The target is enoyl-CoA hydratase from Acidobacteriota, possibly a single domain of it.

Target sequence: MHGPAVGIGFSYVLASDISVATREATFSQSFVRVGLMPDGGSTYFLPGLVGYARAFELMATGATIKAEEALRLGLVNHVVPREELDPMVDALAARLAAAPQPALARIKAALSRGEQERLAAALDFEAEGQADCFASSDFLEGVTAFMQKRAPVFGKGKG

Starting minibinder: MMTVEEFAERVARRYEREGVRLDEQDRRDIRYWASQLFDAPEFSEGQLARMIIALVNHARAARQ

This is the structural model for those sequences.
């Protein structure tokens, strides 16, 4: 399975705060290959996980990375063999359930403070940018090249 | 599981929900792009649908 946004083939253990992936999971930001930008909040979430420079490189090149590299970059918290996923999730859930719930609520609130507004702004910005990408001649070339199994030649629309 | 024809129909319906009336040329264009892109593993069904709608928009604009 391929994902054009942030991650596919992994699952979150509890709420969206901890991520666990299996060894076979892959992650890619493929949109640039057809002249598009990422959306779905990726321009907000990805730099928060891996830093600006890594996020830019992944988005600008469209590189596919495997679970081990995603772990090294900080994209996911844990990578386990498929058969160990459920035990890992159960153990994490049990540990969090036994933790002081008022403290956990405060930690989540502090870490996510202002996130709704920042994410909404990023989504609005992505929607505007993606509409421009869709309207561009680069998108037409990108899809055409993709279908023809050839490298795209971007930049035809620059005067 | 889904056929190319079923995918094309879903794309057309998604397009129409945005308030656009599709003529026969638009419907031919949707079926064409669906047939070319349906098996592309790099994109989800929803992403392919948005791409097809954008491609048809380009074709509509070129006819103006």

All structures and changes in binding described here are computed from predicted interfaces, and none has been measured.

## Candidate 1: Trp33Met and Arg50Tyr

The starting design is the first template. Its Trp33, in helix 2, rests on target Met147, while Arg50, in helix 3, forms a salt bridge with target Asp39 and lies against Phe134.

The pair of swaps is strongly disfavored by the calculation. No reliable pose emerges, so the contacts offer no explanation. Tyrosine cannot supply arginine's positive charge and methionine lacks tryptophan's broad ring, and either loss could matter.

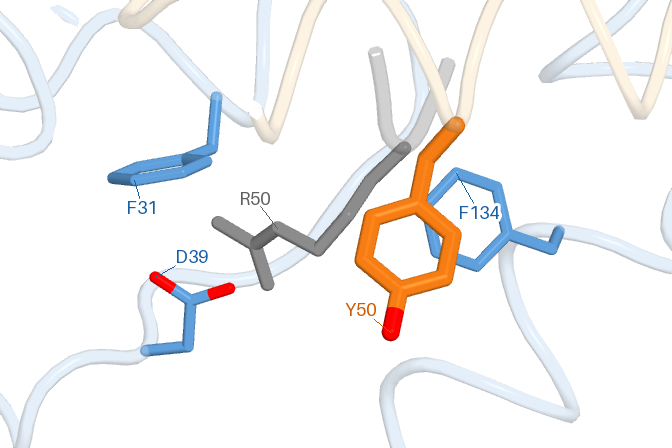
Arg50Tyr beside target Phe31, Asp39 and Phe134, with the old side chain gray, the new one orange and target residues blue. These views use one predicted model apiece and draw its polar contacts as dashes; the description keeps to bonds found in a majority of the models.

## Candidate 2: Arg50Gln and Met51Leu

The binder's Arg50, partner of target Asp39, is replaced along with its neighbor Met51, which touches target Phe139.

Predicted binding is much weaker, and the binder's placement is again uncertain. Both candidates so far neutralize position 50, which suggests that the salt bridge helps anchor the complex, although each also carries another swap.

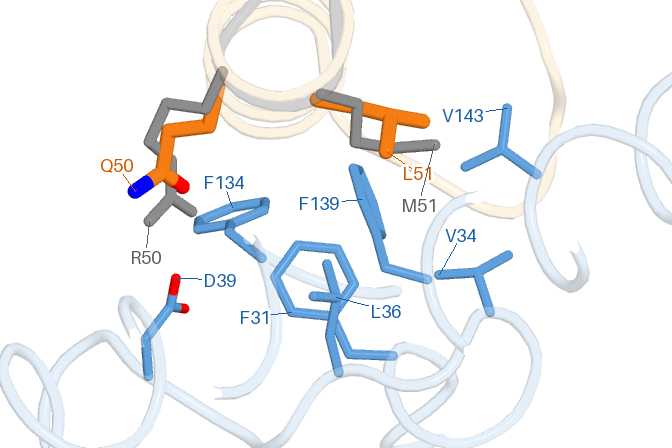
Arg50Gln and Met51Leu among target residues including Asp39, Phe134 and Phe139.

## Candidate 3: Gln36Leu and Glu42Lys

Gln36 in the binder's helix 2 meets target Met147. Glu42, in the loop that follows, lies against target Phe146.

This candidate is predicted to bind far worse and yields no trustworthy pose. One swap removes a polar group and the other reverses a charge, but their effects cannot be separated here.

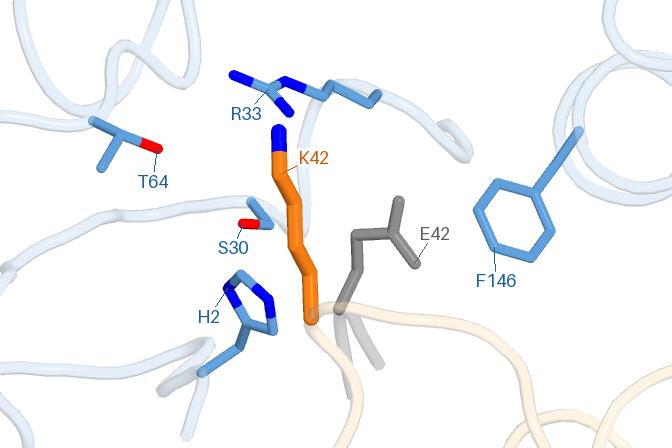
Glu42Lys near target Ser30, Arg33 and Phe146, with the variant laid onto the template's pose.

## Candidate 4: Trp33Tyr and Gln36Leu

Binder residues Trp33 and Gln36, a helical turn apart, both touch target Met147.

The calculation favors this candidate, which becomes the template. Tyr33 and Leu36 both stay on Met147. Binder Phe43, Met51 and Leu55 gain contacts with target Ser30, Val143 and Met147 respectively, while Leu37 leaves Val143. Leucine plausibly suits a nonpolar methionine better than an amide does, though Tyr33 may contribute too. Since Leu36 is acceptable here, suspicion for the previous result shifts to Lys42.

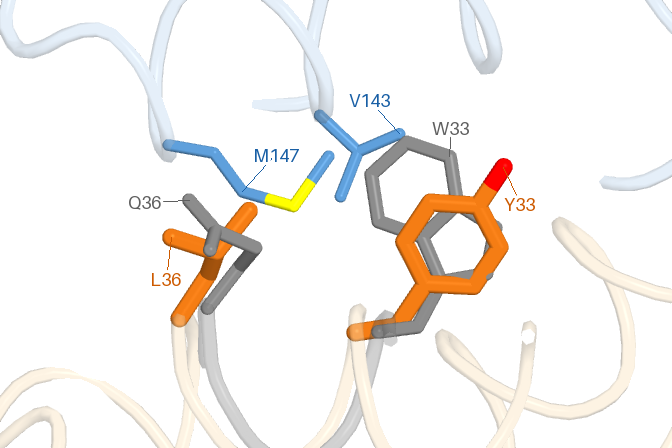
Trp33Tyr and Gln36Leu beside target Val143 and Met147.

## Candidate 5: Arg28Ala and Gln47His

Arg28 in the binder's helix 2 has no persistent contact with the target. Gln47, in helix 3, touches target Phe31.

Predicted binding is stronger, and both swaps enter the template. His47 keeps Phe31, reaches target Ile8 and hydrogen-bonds to Asp39, while binder Leu37 regains target Val143. A ring probably fits well in this partly nonpolar site. Ala28 stays clear of the target, making histidine the likelier cause, though it is not tested alone.

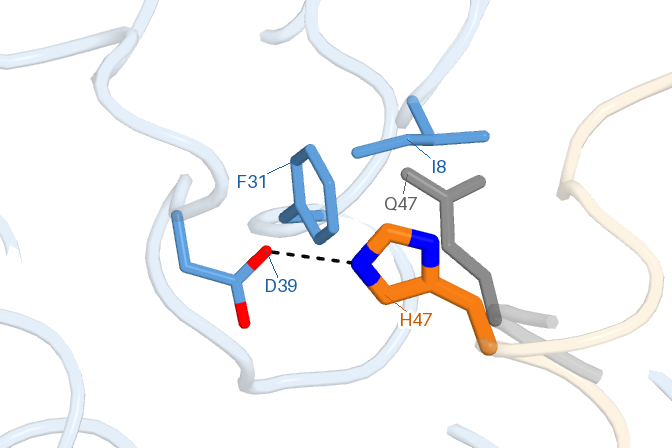
Gln47His with target Ile8, Phe31 and Asp39.

## Candidate 6: Leu36Asp and Pro41Tyr

The template's Leu36 sits against target Met147, and its loop residue Pro41 only grazes target Val6.

The result is a large drop in predicted binding. Asp36 remains beside Met147, and Tyr41 finds no lasting partner. Binder Met51 gains target Phe146, but Leu37 loses Val143, Ala54 loses Phe134, and His58 loses its hydrogen bond to the Phe134 backbone. Pressing a carboxylate against a nonpolar side chain is probably costly, and the loop may also shift.

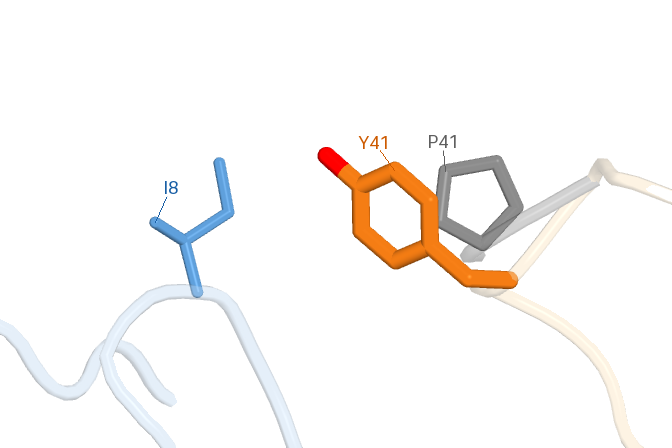
Pro41Tyr near target Ile8.

## Candidate 7: Leu37Val and Ala54Val

Leu37 in the binder's helix 2 spans target Val143, Phe146 and Met147. Ala54, in helix 3, lies against target Phe134 and Phe139.

This pair is predicted to bind worse. The shorter Val37 misses Val143, while Val54 trades Phe134 for Leu140 and Val143. Binder Met51 and Leu55 pick up contacts, but the Arg50 salt bridge, the His58 hydrogen bond and Glu42's contact with target Phe146 disappear. Added bulk at 54 may push helix 3 out of position.

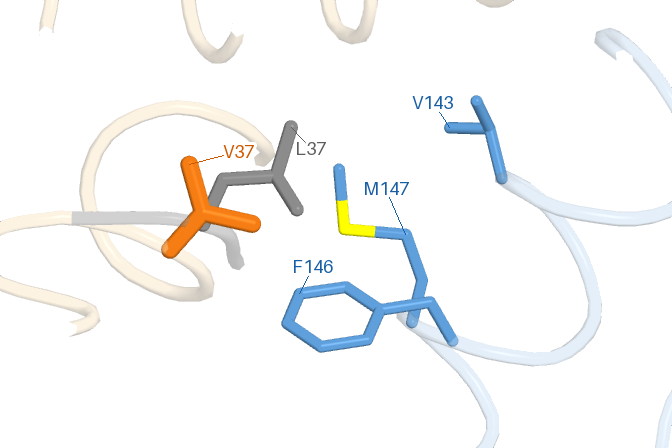
Leu37Val facing target Val143, Phe146 and Met147.

## Candidate 8: Met51Trp and Leu55Met

In the binder's helix 3, Met51 touches target Phe139 and Val143, and Leu55 touches Val143 and Met147.

The calculation heavily disfavors the combination. Trp51 extends across target Val34, Leu36, Phe134, Phe139, Val143 and Phe146, while Met55 leaves Met147 for Phe139 and Leu140. Binder Leu37, Glu42 and Phe43 lose target Val143, Phe146 and Ser30 respectively. The large indole may gain its contacts by displacing its neighbors.

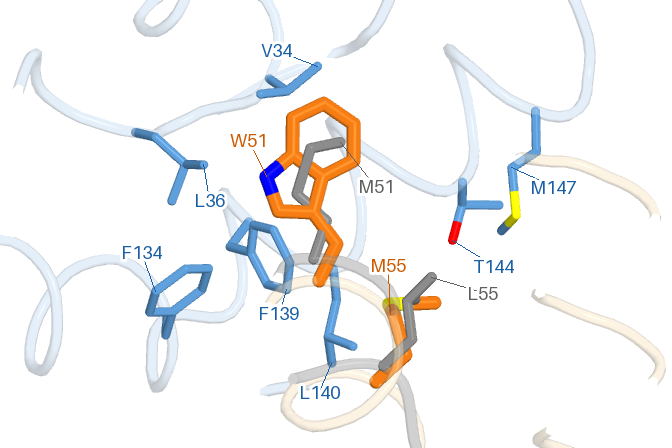
Met51Trp and Leu55Met among target residues including Val34, Phe134, Phe139 and Met147.

## Candidate 9: Tyr33Phe and Leu37Phe

Binder Tyr33 leans on target Met147, which Leu37 also contacts along with Val143 and Phe146.

Binding is predicted to be much weaker. Phe37 keeps leucine's partners, but Phe33 and binder Leu55 both lose Met147, and Phe43 loses target Ser30. A ring at 37 may crowd the cluster around Met147, though the missing hydroxyl at 33 could also matter.

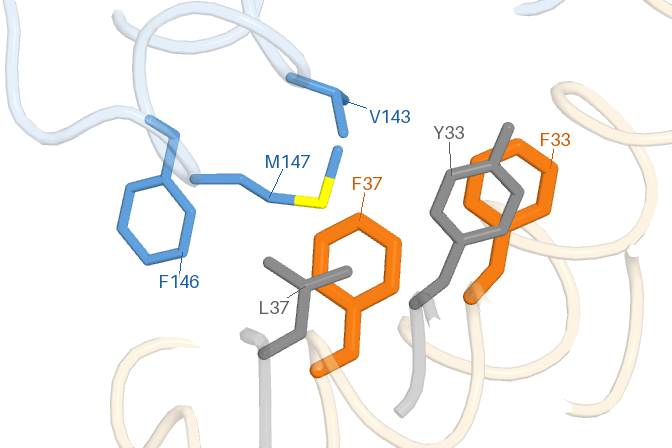
Tyr33Phe and Leu37Phe beside target Val143, Phe146 and Met147.

## Candidate 10: Pro41Ser and His47Phe

The binder's Pro41 skims target Val6. His47 touches target Ile8 and Phe31 and hydrogen-bonds to Asp39.

Predicted binding is essentially unchanged, and the template is kept. Ser41 skims Val6 as proline did. Phe47 retains Phe31 and exchanges Ile8 and the hydrogen bond for target Leu36 and Phe134. The hydrogen bond therefore looks dispensable when another ring supplies nonpolar contact.

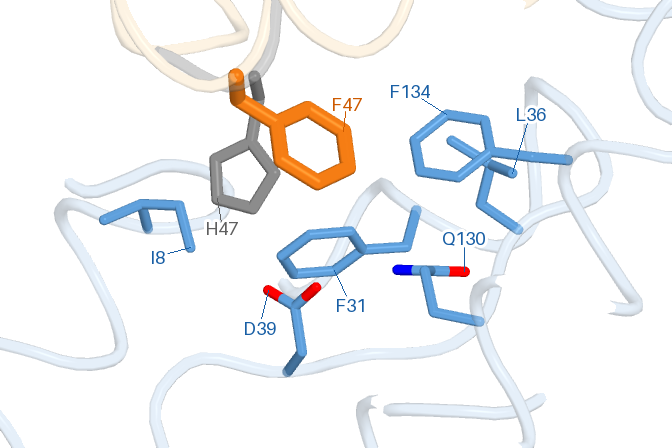
His47Phe amid target Ile8, Phe31, Leu36, Asp39 and Phe134.

## Candidate 11: Leu36Gln and Met51Trp

Binder Leu36, on target Met147, reverts to glutamine. Met51, on target Phe139 and Val143, is again changed to tryptophan.

The calculation disfavors this candidate. Gln36 still touches Met147 and Trp51 makes the same broad contacts as before, but binder Glu42, Phe43 and Leu55 lose target Phe146, Val34 and Met147 respectively. Both tryptophan variants detach Glu42, consistent with crowding, although the return to a polar residue at 36 may add to the cost.

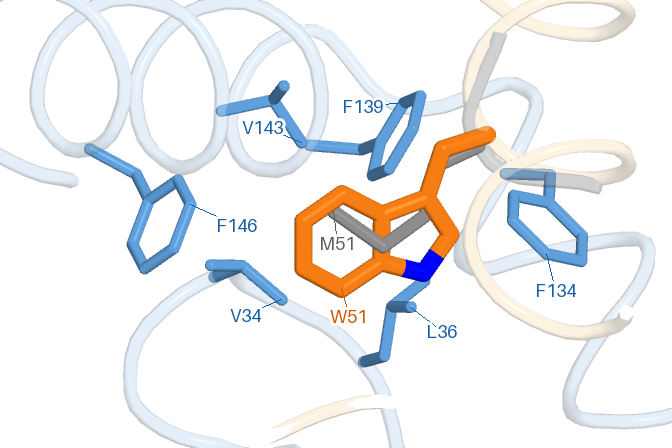
Met51Trp surrounded by target Val34, Leu36, Phe134, Phe139, Val143 and Phe146.

## Candidate 12: Pro41Val and Ala54Phe

Pro41 of the binder has only a glancing contact with target Val6, while Ala54 meets target Phe134 and Phe139.

This design is predicted to bind far worse. Val41 brushes target His2, Gly3 and Pro4. Phe54 keeps alanine's partners, but binder His58 loses both Ala135 and its hydrogen bond to the Phe134 backbone. Val54 came with the loss of the same bond, suggesting that larger side chains hold this end of the helix away.

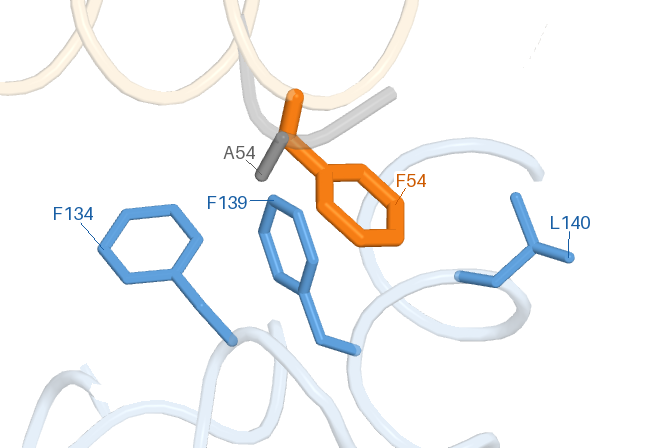
Ala54Phe against target Phe134, Phe139 and Leu140.

## Candidate 13: Glu42Trp and His58Trp

Binder Glu42 touches target Phe146. His58, in helix 3, hydrogen-bonds to the backbone of target Phe134 and contacts Ala135, Phe139 and Leu140.

Predicted binding falls sharply. Trp42 touches Ser30 and Phe146, while binder Phe43 loses Phe146. Trp58 meets only Ser137 and Leu140 and makes no backbone bond. Each indole seems to disrupt an existing fit, and either could be responsible.

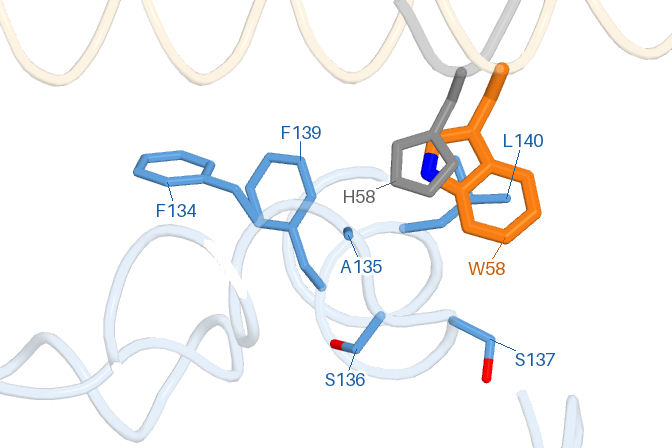
His58Trp near target Phe134, Ala135, Ser137 and Leu140.

## Candidate 14: Glu18Gln and Phe43Trp

Glu18, in the binder's helix 1, makes no sustained target contact. The loop residue Phe43 touches target Ser30, Val34 and Phe146.

The candidate is predicted to bind better and becomes the template. Trp43 retains Val34 and Phe146 and exchanges Ser30 for Phe31, while binder Met51 loses target Val143. The larger ring plausibly bridges the two target phenylalanines. Gln18 remains outside the interface, though an effect of the lost charge cannot be excluded.

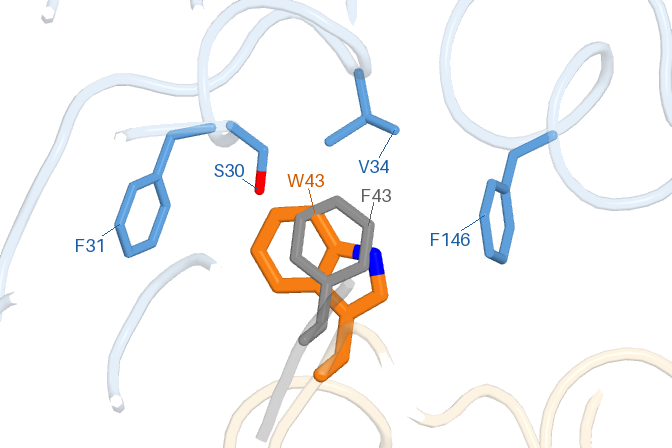
Phe43Trp among target Ser30, Phe31, Val34 and Phe146.

## Candidate 15: Met1His and Tyr32His

Neither Met1, at the binder's N-terminus, nor Tyr32, in helix 2, engages the target consistently.

The calculation is about neutral, and the template stands. Neither histidine acquires a partner, which probably explains the lack of effect.

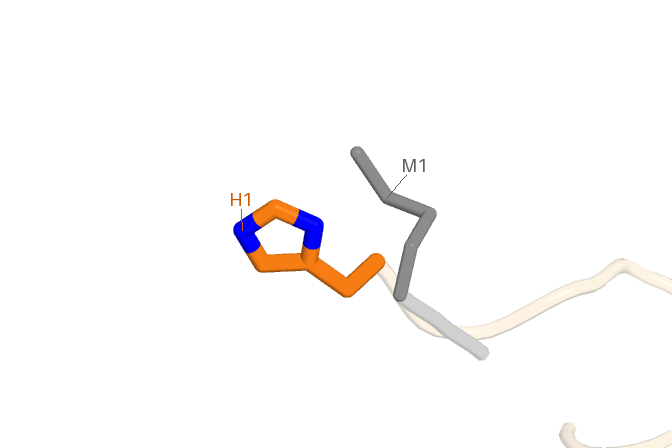
Met1His, with no target residue close enough to be drawn.

## Candidate 16: Leu37Trp and Trp43Leu

Binder Leu37 contacts target Val143, Phe146 and Met147, and Trp43 contacts Phe31, Val34 and Phe146.

Exchanging these side chains is strongly disfavored by the calculation, which settles on no dependable pose. Overfilling one site while underfilling the other is a possible cause, but no contacts are available to check it.

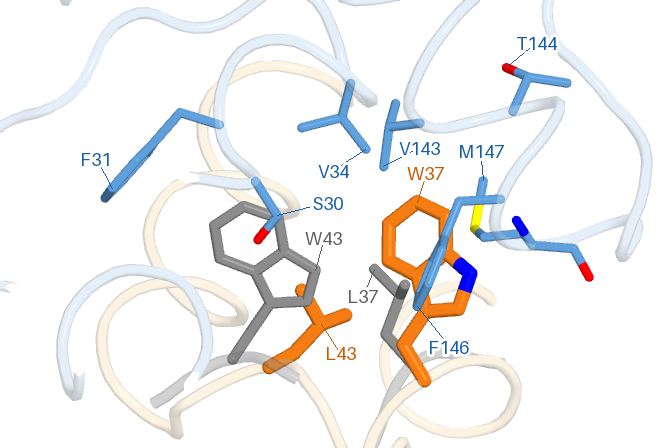
Leu37Trp and Trp43Leu near target Phe31, Val34, Val143, Phe146 and Met147, with the variant laid onto the template's pose.

## Candidate 17: Leu37Trp and Leu55Ile

The binder's Leu37 and Leu55 both touch target Val143 and Met147, and Leu37 also reaches Phe146.

Predicted binding is much weaker. Trp37 keeps the same partners, whereas Ile55 exchanges Met147 for Phe139. As with Phe37, a ring at 37 accompanies the loss of Met147 from position 55. Crowding is plausible, as is a poor fit for isoleucine's branch near the backbone.

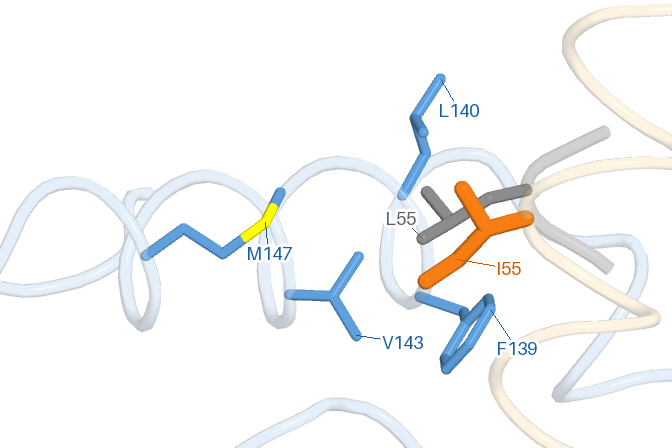
Leu55Ile beside target Phe139, Leu140, Val143 and Met147.

## Candidate 18: Leu36Met and Leu55Phe

Binder Leu36 and Leu55 approach target Met147 from different helices, with Leu55 also on Val143.

The pair is predicted to bind far worse, and its pose is too uncertain to read. Both replacements are hydrophobic, so shape seems a likelier problem than polarity.

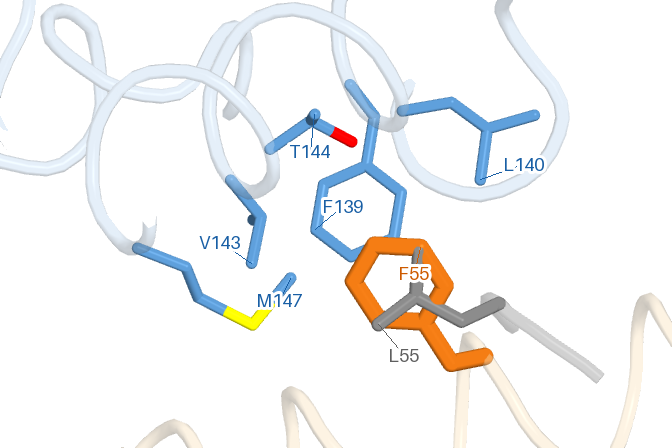
Leu55Phe near target Phe139, Leu140, Val143, Thr144 and Met147.

## Candidate 19: Ser44Phe and Ala54Tyr

Ser44 in the binder's loop lightly brushes target Ile8, and Ala54 sits against target Phe134 and Phe139.

The calculation disfavors this candidate by a wide margin and gives no credible pose. The result agrees with the earlier enlargements at 54, although Phe44 may contribute.

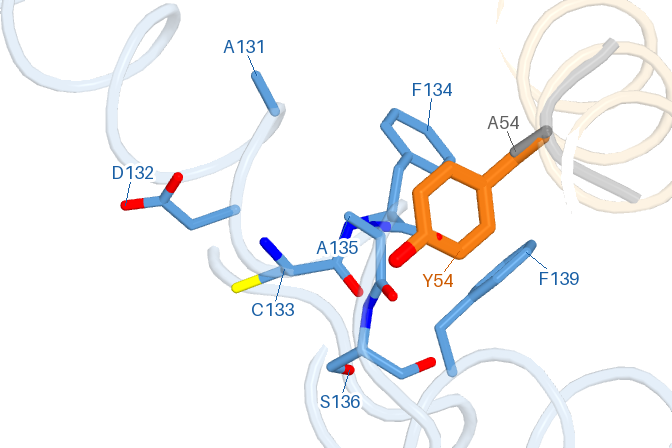
Ala54Tyr near target Phe134, Ala135 and Phe139, with the variant laid onto the template's pose.

## The resulting design

Candidate 14 is the best overall, with a confidently modelled interface and far stronger predicted binding than the start. It carries Glu18Gln, Arg28Ala, Trp33Tyr, Gln36Leu, Phe43Trp and Gln47His.

Final sequence: MMTVEEFAERVARRYERQGVRLDEQDRADIRYYASLLFDAPEWSEGHLARMIIALVNHARAARQ

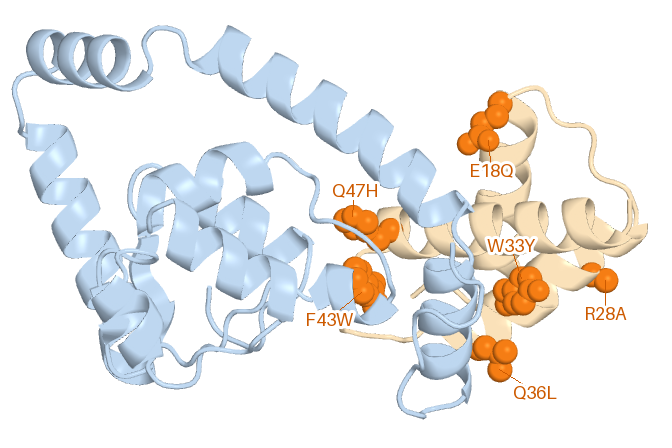
The final complex, with the target pale blue, the binder pale orange and side chains that differ from the start shown as orange spheres.

## What the target asks of a binder

The predictions favor closely fitted nonpolar side chains supported by polar anchors, although paired swaps leave each position's share an inference. Around target Val143, Phe146 and Met147, they favor binder Tyr33 and leucines at 36, 37 and 55, with Ala40 and Glu42 against Phe146. Rings suit the region around target Phe31: tryptophan at binder position 43, and histidine or phenylalanine at 47.

Along target Phe134 and Phe139, the favored binder residues are a flexible Met51 and a small Ala54. They lie between the anchors, binder Arg50 paired with target Asp39 and binder His58 bonded to the target's Phe134 backbone.

The predictions argue against removing either anchor, placing aspartate at binder position 36 or lysine at 42, replacing the leucines at 37 and 55, or enlarging 51 and 54. On this surface, extra bulk is favored only where it leaves the neighboring side chains room to keep their fit.